# Fitting a nanobody to a mycobacterial IPT/TIG domain

The target is an IPT/TIG domain-containing protein from Mycobacterium, possibly just one domain of it.

Target sequence: MANDAPDAPAPPPQPAPPAGPVITAVGGRVLITGAGFLPNHSVTVRITRAGDDIADYLTYTTDADGRLSATLPPTAVAETAQIAASDHRPDPHGDHGLLWSNTVTVADGA

Starting nanobody: QVQLVESGGGLVQVGGSLRLSCVVSGSDIGLYVLGWYRQAPGKRREMVADIFPDGNALYAGSVKGRFTISRDNAKKTSYLQMNNVKPEDTGVYYCRLTPFDGYWGQGTQVTVSS

Backbone model:
């Protein structure tokens, strides 16, 4: 894009450099897709729920391009849940010293 | 058939140390999160520590710096080293192996006395 007329002191956000892997909840299904993980590597998917202090974990494997495709059991998302994923790379600023994806919320159809 | 067997619980004096062990049979553990959880009378079960496949660990704030979770994948065993124990550490300690739904041990009692 050869656009050369930016002038605002608060410009549109520049694309942030990727800080880590990214996941997305797909439609109304229990499908989580993601990218930016280590290729051919185990990924821990963390599931937390409001009012529940105990997280649940699932294990999936990324493809050769570092992409995640994870179909969650319906019971895991029977109530509103927060989902994040890690390939266990260390991150001193990450939750408990691990690099986590963004968090997505999967609602039970509210 | 997956089984988890805890050992090492018992009576310990305030400020003392105790080491819990959990042996897993019927499954490999190398790709899974292992955990230790506890329940005091009248309270909900709470996370004490989780250890990830690569050896990184999460701790409850109340035990961080005092407890250490570890794993030995070749022996299919999880350990919880409890140092400088306090009365609030009293409870039944459960080993957990996750995949989702998880497998739980039967629990081992830890009682901290003054």
């Amino acid at each position: 894009m050869a656009n050369d007329a930016p002038d605002a002191p608060a410009p549109p956000p520049q694309p942030a450099p990727p800080a880590g892997p990214v996941i997305t909840a797909v439609g109304g299904r229990v499908l989580i897709t993601g990218a930016g993980f280590l290729p051919n590597h185990s990924v821990t998917v963390r599931i937390t729920r409001a009012g529940d202090d105990i997280a649940d974990y699932l294990t999936y494997t990324t493809d050769a391009d570092g992409r995640l495709s994870a179909t969650l059991p319906p019971t895991a998302v029977a109530e509103t849940a927060q989902i994040a994923a890690s390939d266990h790379r260390p991150d001193p600023h990450g939750d408990h010293g691990l690099l986590w994806s963004n968090t997505v919320t999967v609602a039970d159809g509210a | 058939q997956v089984q988890l067997v805890e050992s090492g619980g018992g009576l310990v004096q305030v400020g003392g140390s105790l080491r819990l062990s959990c042996v897993v049979s019927g499954s490999d553990i190398g790709l899974y999160v292992l955990g230790w959880y506890r329940q005091a009378p009248g309270k909900r079960r709470e996370m004490v520590a989780d250890i990830f496949p690569d050896g990184n660990a999460l701790y409850a704030g109340s035990v961080k710096g005092r407890f250490t979770i570890s794993r030995d994948n070749a022996k299919k065993t999880s350990y919880l080293q409890m140092n400088n124990v306090k009365p609030e550490d009293t409870g039944v300690y459960y080993c957990r192996l996750t995949p989702f739904d998880g497998y739980w041990g039967q629990g081992t009692q830890v009682t901290v006395s003054s």

Every structure and effect here is predicted, and none rests on binding measurements. Numbering is sequential along each chain, not by an antibody scheme.

The starting nanobody sits against a target strand that includes Asp56 to Thr59. Its Val33, Phe52 and Thr98 pack on target Tyr57, while its Asp50 and the backbone of its Phe100 hydrogen-bond to that tyrosine. Binder Arg96 forms a salt bridge with target Asp56. The second binding loop, CDR2, reaches target His88, His96 and Leu98, and framework residues Tyr37 and Arg45 meet target Ile54.

All mutations are in the binder, and each trial is built on and compared with the current lead, the best design so far.

## Trial 1

What happens with aspartate 54 to glutamate, asparagine 56 to aspartate and phenylalanine 100 to histidine?

Result: The predicted effect is negative, and no reliable pose emerges. The original residues pack on target His88, Leu98 and a patch around Leu58, respectively. Added charge and lost hydrophobic surface could both matter, but their shares cannot be separated.

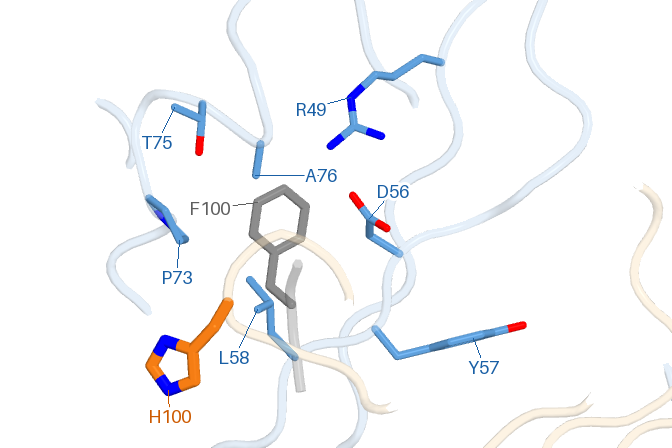
Phenylalanine 100 to histidine near target Tyr57, Leu58 and Thr75, with the old side chain gray, the new one orange and target residues blue. Dashes in these pictures mark polar contacts in a single prediction; the text counts only contacts that most of the models share.

## Trial 2

How do leucine 31 to tyrosine, asparagine 56 to glutamate and alanine 57 to leucine fare?

Result: The predicted effect is strongly negative. Originally, the Leu31 backbone bonds to target Thr59, Asn56 meets target Leu98, and Ala57 grazes target His96. All three side chains grow, so crowding is possible, but the pose is too uncertain to tell.

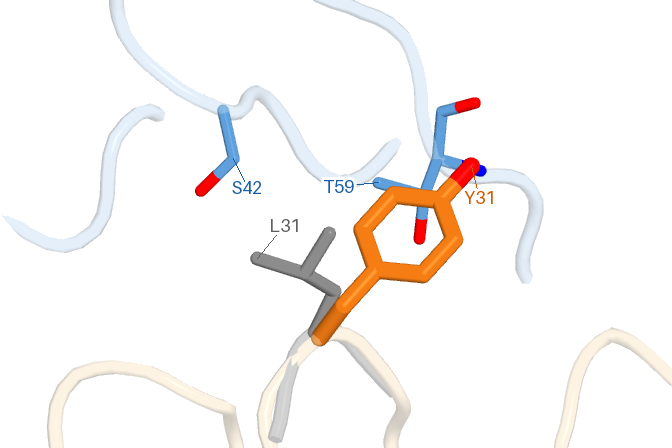
Leucine 31 to tyrosine, overlaid on the earlier pose beside target Ser42 and Thr59.

## Trial 3

What does threonine 98 to leucine do in CDR3?

Result: This mutation has a negative predicted effect. Threonine packs on target Tyr57, whereas the leucine variant has no dependable placement. Leucine's forked end may fit poorly here, even though hydrophobic groups generally suit aromatic rings.

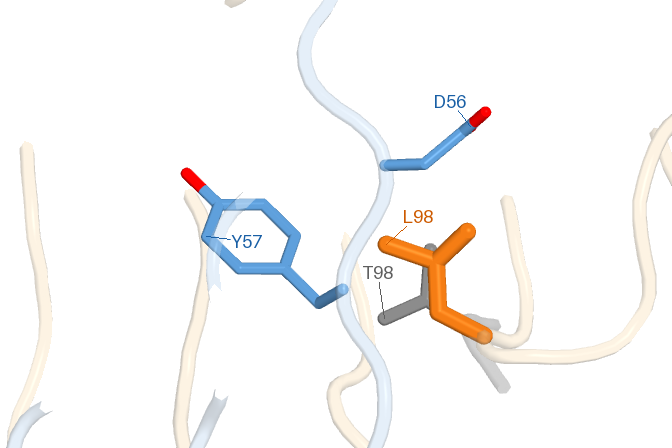
Threonine 98 to leucine beside target Asp56 and Tyr57.

## Trial 4

What follows from tyrosine 32 to asparagine, asparagine 56 to phenylalanine and phenylalanine 100 to tyrosine?

Result: The predicted effect is neutral. Binder Phe56 adds packing on target His88 while keeping Leu98, and binder Arg44 gains a salt bridge to target Asp53. However, positions 32 and 100 hold no steady contact, and binder Phe52 leaves target Leu98. Gains and losses may cancel.

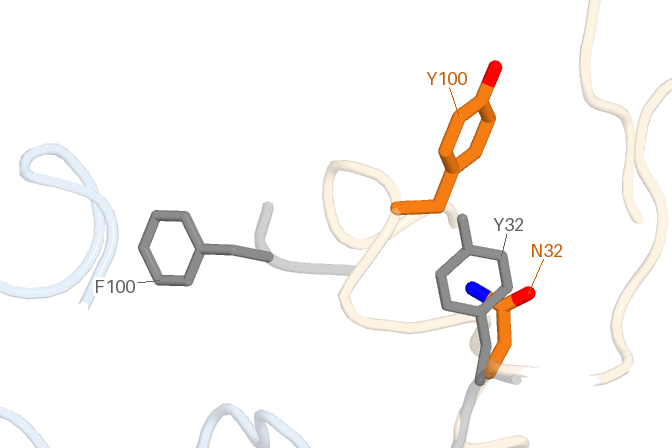
Phenylalanine 100 to tyrosine and tyrosine 32 to asparagine, with the old binder overlaid on the new pose and no target residue near enough to draw.

## Trial 5

Does leucine 31 to histidine matter in CDR1?

Result: The predicted effect is negligible. The backbone hydrogen bond to target Thr59 gives way to glancing contact with Ser42 and Thr59, suggesting that this bond contributes little.

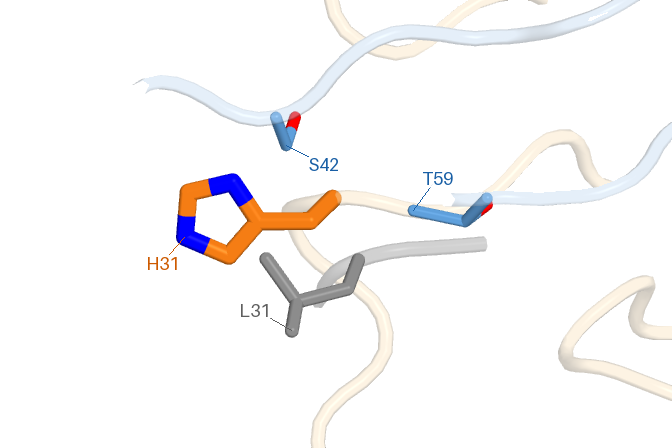
Leucine 31 to histidine beside target Ser42 and Thr59.

## Trial 6

What about aspartate 50 to threonine in CDR2?

Result: Here the predicted effect is neutral. The shorter threonine loses the hydrogen bond to target Tyr57. Elsewhere, binder Arg44 pairs with target Asp53, binder Phe100 reaches target Ile47, and binder Asp101 approaches the like-charged target Asp56. The lost bond appears dispensable or compensated.

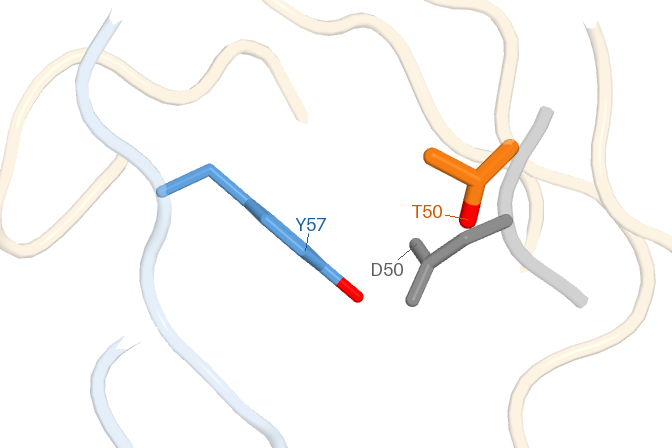
Aspartate 50 to threonine beside target Tyr57.

## Trial 7

How does CDR3 respond to proline 99 to asparagine?

Result: The predicted effect is positive, and this variant becomes the current lead. Proline only brushes target Tyr57, while asparagine hydrogen-bonds to the backbone of target Thr59, as binder Leu31 ceases to. An amide suits a strand's exposed backbone, and removing proline may also free the loop.

Binder Trp104 now packs on target Ile54. The Arg44 salt bridge and the Phe100 contact with target Ile47 return, though both also appear without benefit in trial 6.

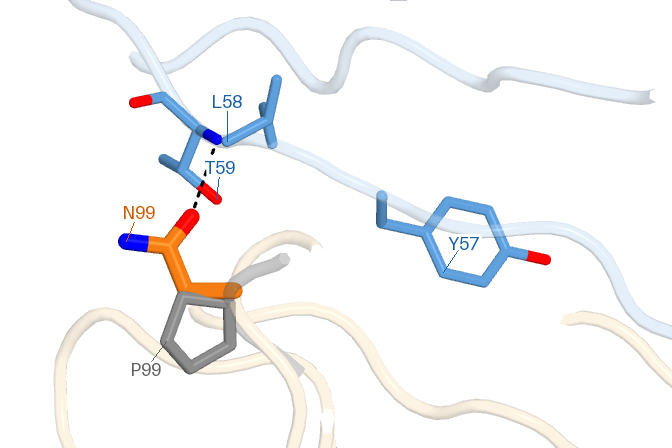
Proline 99 to asparagine beside target Tyr57, Leu58 and Thr59.

## Trial 8

What comes of leucine 58 to isoleucine in CDR2?

Result: A strongly positive predicted effect makes this the current lead, with Asn99 retained. Both isomers pack on target His96 and Leu98, so those contacts do not explain the gain. Isoleucine branches closer to the backbone and may steady the local shape. Binder Leu31 regains its bond to target Thr59, and binder Phe100 trades target Ile47 for Pro73.

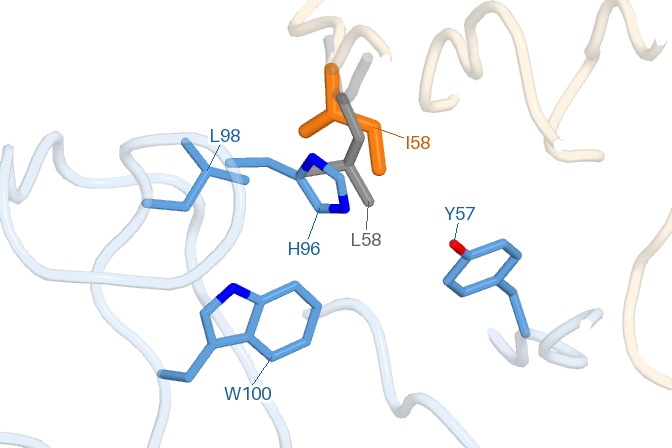
Leucine 58 to isoleucine among target Tyr57, His96, Leu98 and Trp100.

## Trial 9

Where do leucine 31 to tyrosine, aspartate 50 to tyrosine and phenylalanine 100 to arginine take the design?

Result: The predicted effect is large and negative, leaving no trustworthy pose. In the lead, these positions contact target Thr59, Tyr57 and the patch around Leu58 and Pro73. A bulky ring at 50 might crowd target Tyr57, but any of the mutations could be responsible.

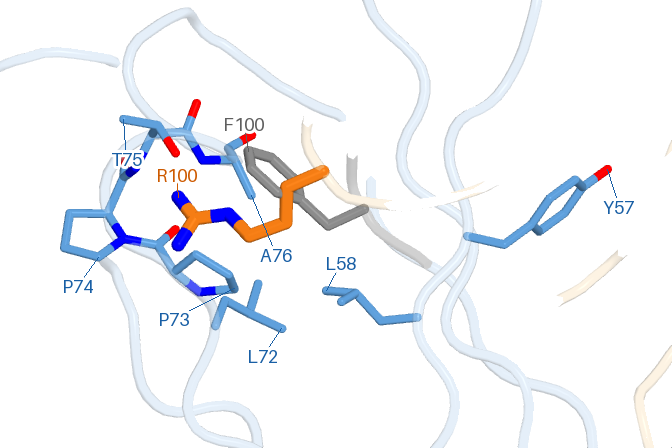
Phenylalanine 100 to arginine, overlaid on the earlier pose near target Leu58, Pro73 and Thr75.

## Trial 10

What is the effect of asparagine 99 to glycine?

Result: It is predicted to be negative. Glycine loses the bond to target Thr59 and merely skims Tyr57 and Leu58. Binder Asp50 and Phe100 also lose their hydrogen bonds to target Tyr57. This suggests that asparagine offers more than the absence of proline, perhaps holding the loop where glycine leaves it loose.

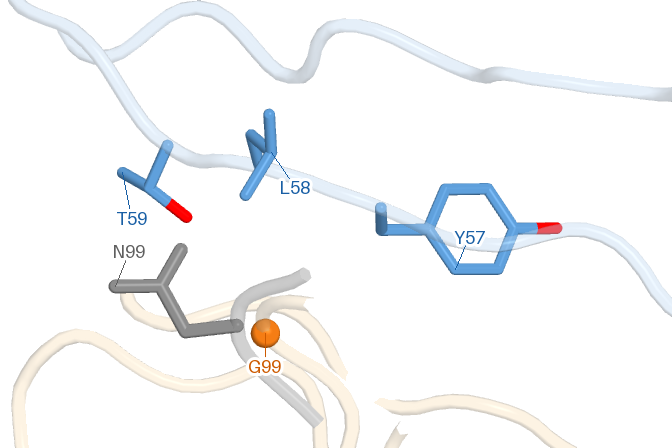
Asparagine 99 to glycine beside target Tyr57, Leu58 and Thr59.

## Trial 11

How do valine 33 to tyrosine, isoleucine 58 to valine and arginine 96 to proline work together?

Result: Their predicted effect is strongly negative, and the binder cannot be placed with confidence. In the lead, Val33 packs on target Tyr57, Ile58 covers target His96 and Leu98, and Arg96 binds target Asp56 and the Ala55 backbone. Proline cannot replace arginine's charge or hydrogen bonding, though the other mutations may also contribute.

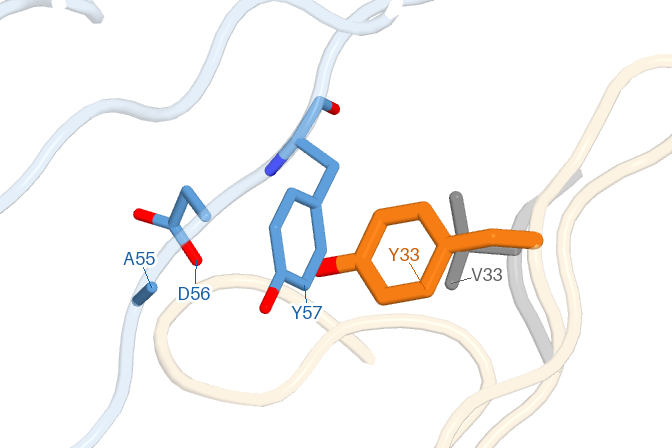
Valine 33 to tyrosine, overlaid on the earlier pose near target Ala55, Asp56 and Tyr57.

## Trial 12

What does phenylalanine 100 to glutamate change?

Result: The predicted effect is essentially nil. Glutamate keeps contact with target Pro73 but gives up Leu58, Thr75, Ala76 and the backbone bond to Tyr57. Binder Phe52 regains target Leu98, while binder Asp50 stops packing on target Tyr57. Despite its many contacts, the ring at 100 appears replaceable.

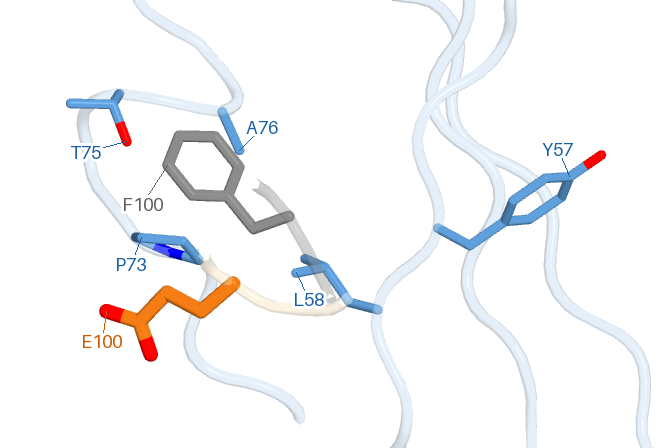
Phenylalanine 100 to glutamate near target Tyr57, Leu58 and Pro73.

## Trial 13

What results from aspartate 50 to alanine, arginine 96 to proline and phenylalanine 100 to arginine?

Result: The predicted effect is heavily negative. Position 50 lets go of target Tyr57, and position 96 of target Ala55 and Asp56. Binder Arg100 forms salt bridges with target Asp52 and Glu79 but sits against the like-charged Arg49. Binder Asn99 switches from target Thr59 to Asp56, and binder Tyr59 loses its backbone bond to target His96. The new ion pairs apparently cannot make up for a displaced interface.

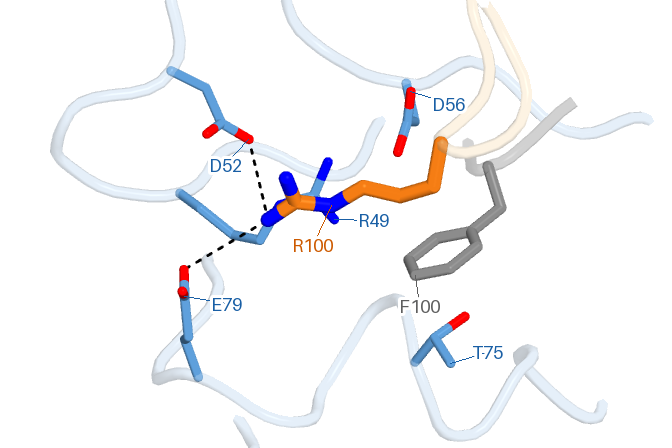
Phenylalanine 100 to arginine near target Arg49, Asp52 and Glu79, with the old binder overlaid on the new pose.

## Trial 14

How does CDR2 take phenylalanine 52 to arginine, aspartate 54 to alanine and tyrosine 59 to arginine?

Result: The prediction is a large negative effect, with no convincing pose. In the lead, Phe52 packs among target Thr44, Tyr57 and His88, Asp54 bonds to target His88, and the Tyr59 backbone bonds to target His96. Putting a charge in place of the packed ring is a plausible cause, though it is not isolated.

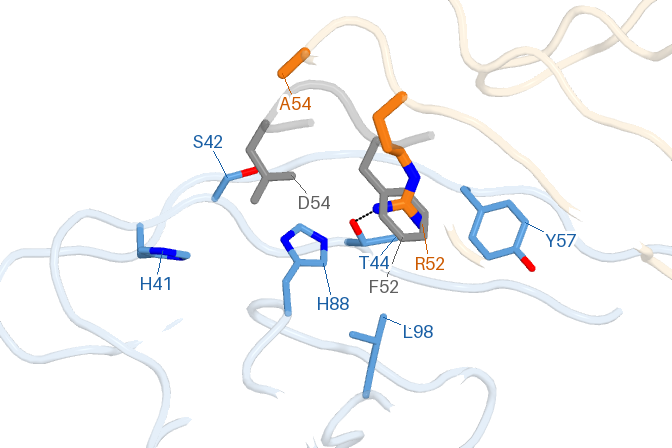
Phenylalanine 52 to arginine and aspartate 54 to alanine near target Thr44, Tyr57 and His88.

## Trial 15

What does aspartate 54 to glutamate do alone?

Result: Its predicted effect is negative. Glutamate still hydrogen-bonds to target His88 and adds a bond to Ser42, but its packing shifts from His88 to Ser42. With charge unchanged, the extra length and flexibility are the likely cost.

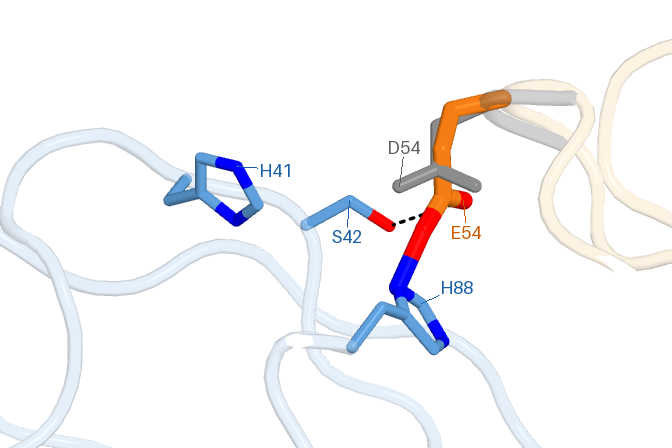
Aspartate 54 to glutamate beside target His41, Ser42 and His88.

## Trial 16

What happens with asparagine 56 to threonine, threonine 98 to methionine and phenylalanine 100 to glutamate?

Result: Together they have a positive predicted effect, and all three enter the current lead. Binder Thr56 packs on target Leu98 as well as His88. Binder Met98 packs on target Tyr57, which threonine only grazes in the previous lead; its unbranched chain may adapt where leucine does not. Binder Glu100 again holds only target Pro73.

Binder Ile58 shifts from target Leu98 to Tyr57, and binder Asp50 and Asn99 lose their hydrogen bonds. Since Glu100 alone is neutral, the gain probably involves position 56, position 98 or the combination.

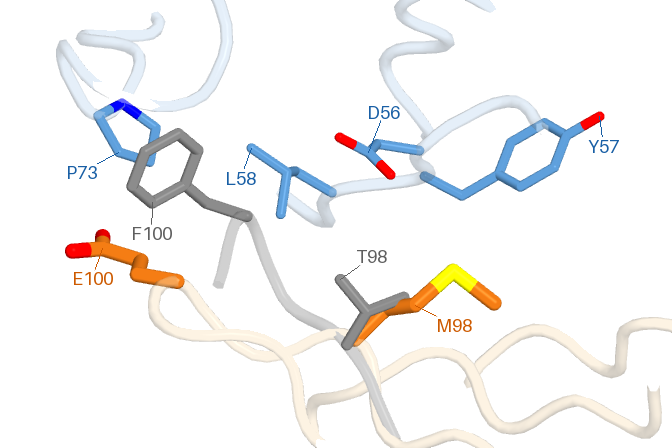
Phenylalanine 100 to glutamate and threonine 98 to methionine near target Tyr57 and Pro73, with the old binder overlaid on the new pose.

## Trial 17

How do tyrosine 32 to phenylalanine, aspartate 50 to asparagine and isoleucine 58 to valine fare?

Result: The predicted effect is negative. Position 32 still just brushes target Thr59, but binder positions 50, 52 and 58 all stop packing on target Tyr57. Binder Val58 and Phe52 reach target Leu98 as Thr56 leaves it, and binder Arg44 adds packing on target Asp53. Thinner cover on Tyr57 may explain the decline, without singling out one mutation.

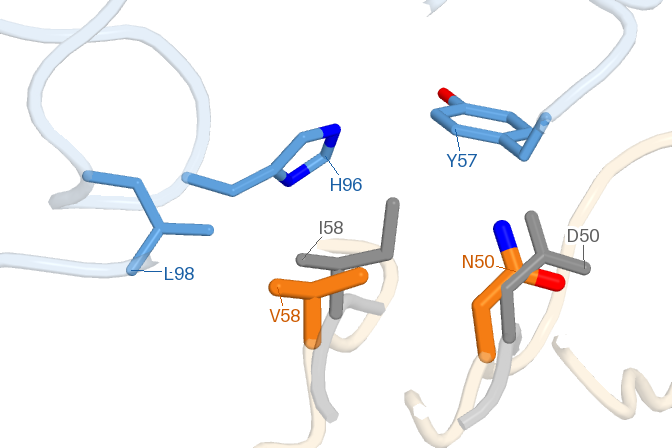
Isoleucine 58 to valine and aspartate 50 to asparagine near target Tyr57, His96 and Leu98.

## What this target wants

The best design comes from trial 16 and carries Thr56, Ile58, Met98, Asn99 and Glu100. It is predicted to be far better than the start, with a confidently modelled interface.

Final nanobody: QVQLVESGGGLVQVGGSLRLSCVVSGSDIGLYVLGWYRQAPGKRREMVADIFPDGTAIYAGSVKGRFTISRDNAKKTSYLQMNNVKPEDTGVYYCRLMNEDGYWGQGTQVTVSS

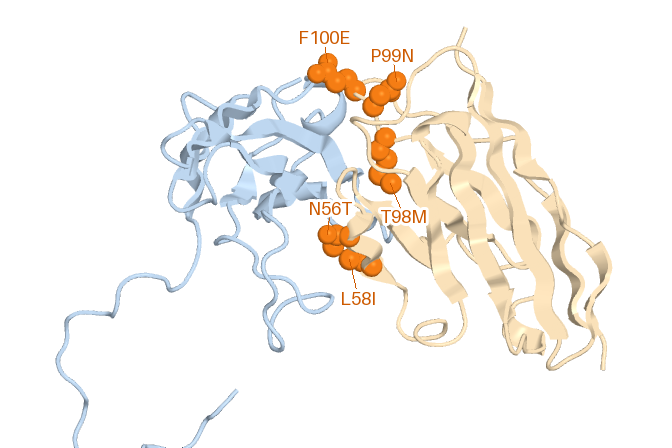
The final complex, with the target pale blue, the binder pale orange and side chains that differ from the start as orange spheres.

The predictions favor close packing around target Tyr57, supplied by binder Val33, Asp50, Phe52, Ile58 and Met98. Isoleucine at 58 and asparagine at 99 each help as single mutations, although the asparagine's hydrogen bond does not persist in the final model.

Toward target His88 and Leu98, the favored design uses a short acid at binder position 54 and a compact threonine at 56, while its Tyr59 backbone bonds to target His96. It keeps binder Arg96 and Arg44 opposite target Asp56 and Asp53, and binder Tyr37 and Arg45 on target Ile54, though none of these is tested alone. Binder position 31 tolerates histidine, 50 threonine and 100 glutamate.

The predictions disfavor glutamate at 54, leucine at 98 and glycine at 99. Proline at 96, arginine at 52 or 100, valine at 58, acids at 56 and tyrosine at 31, 33 or 50 appear only in unfavorable combinations, so they call for caution even though their individual effects remain unknown.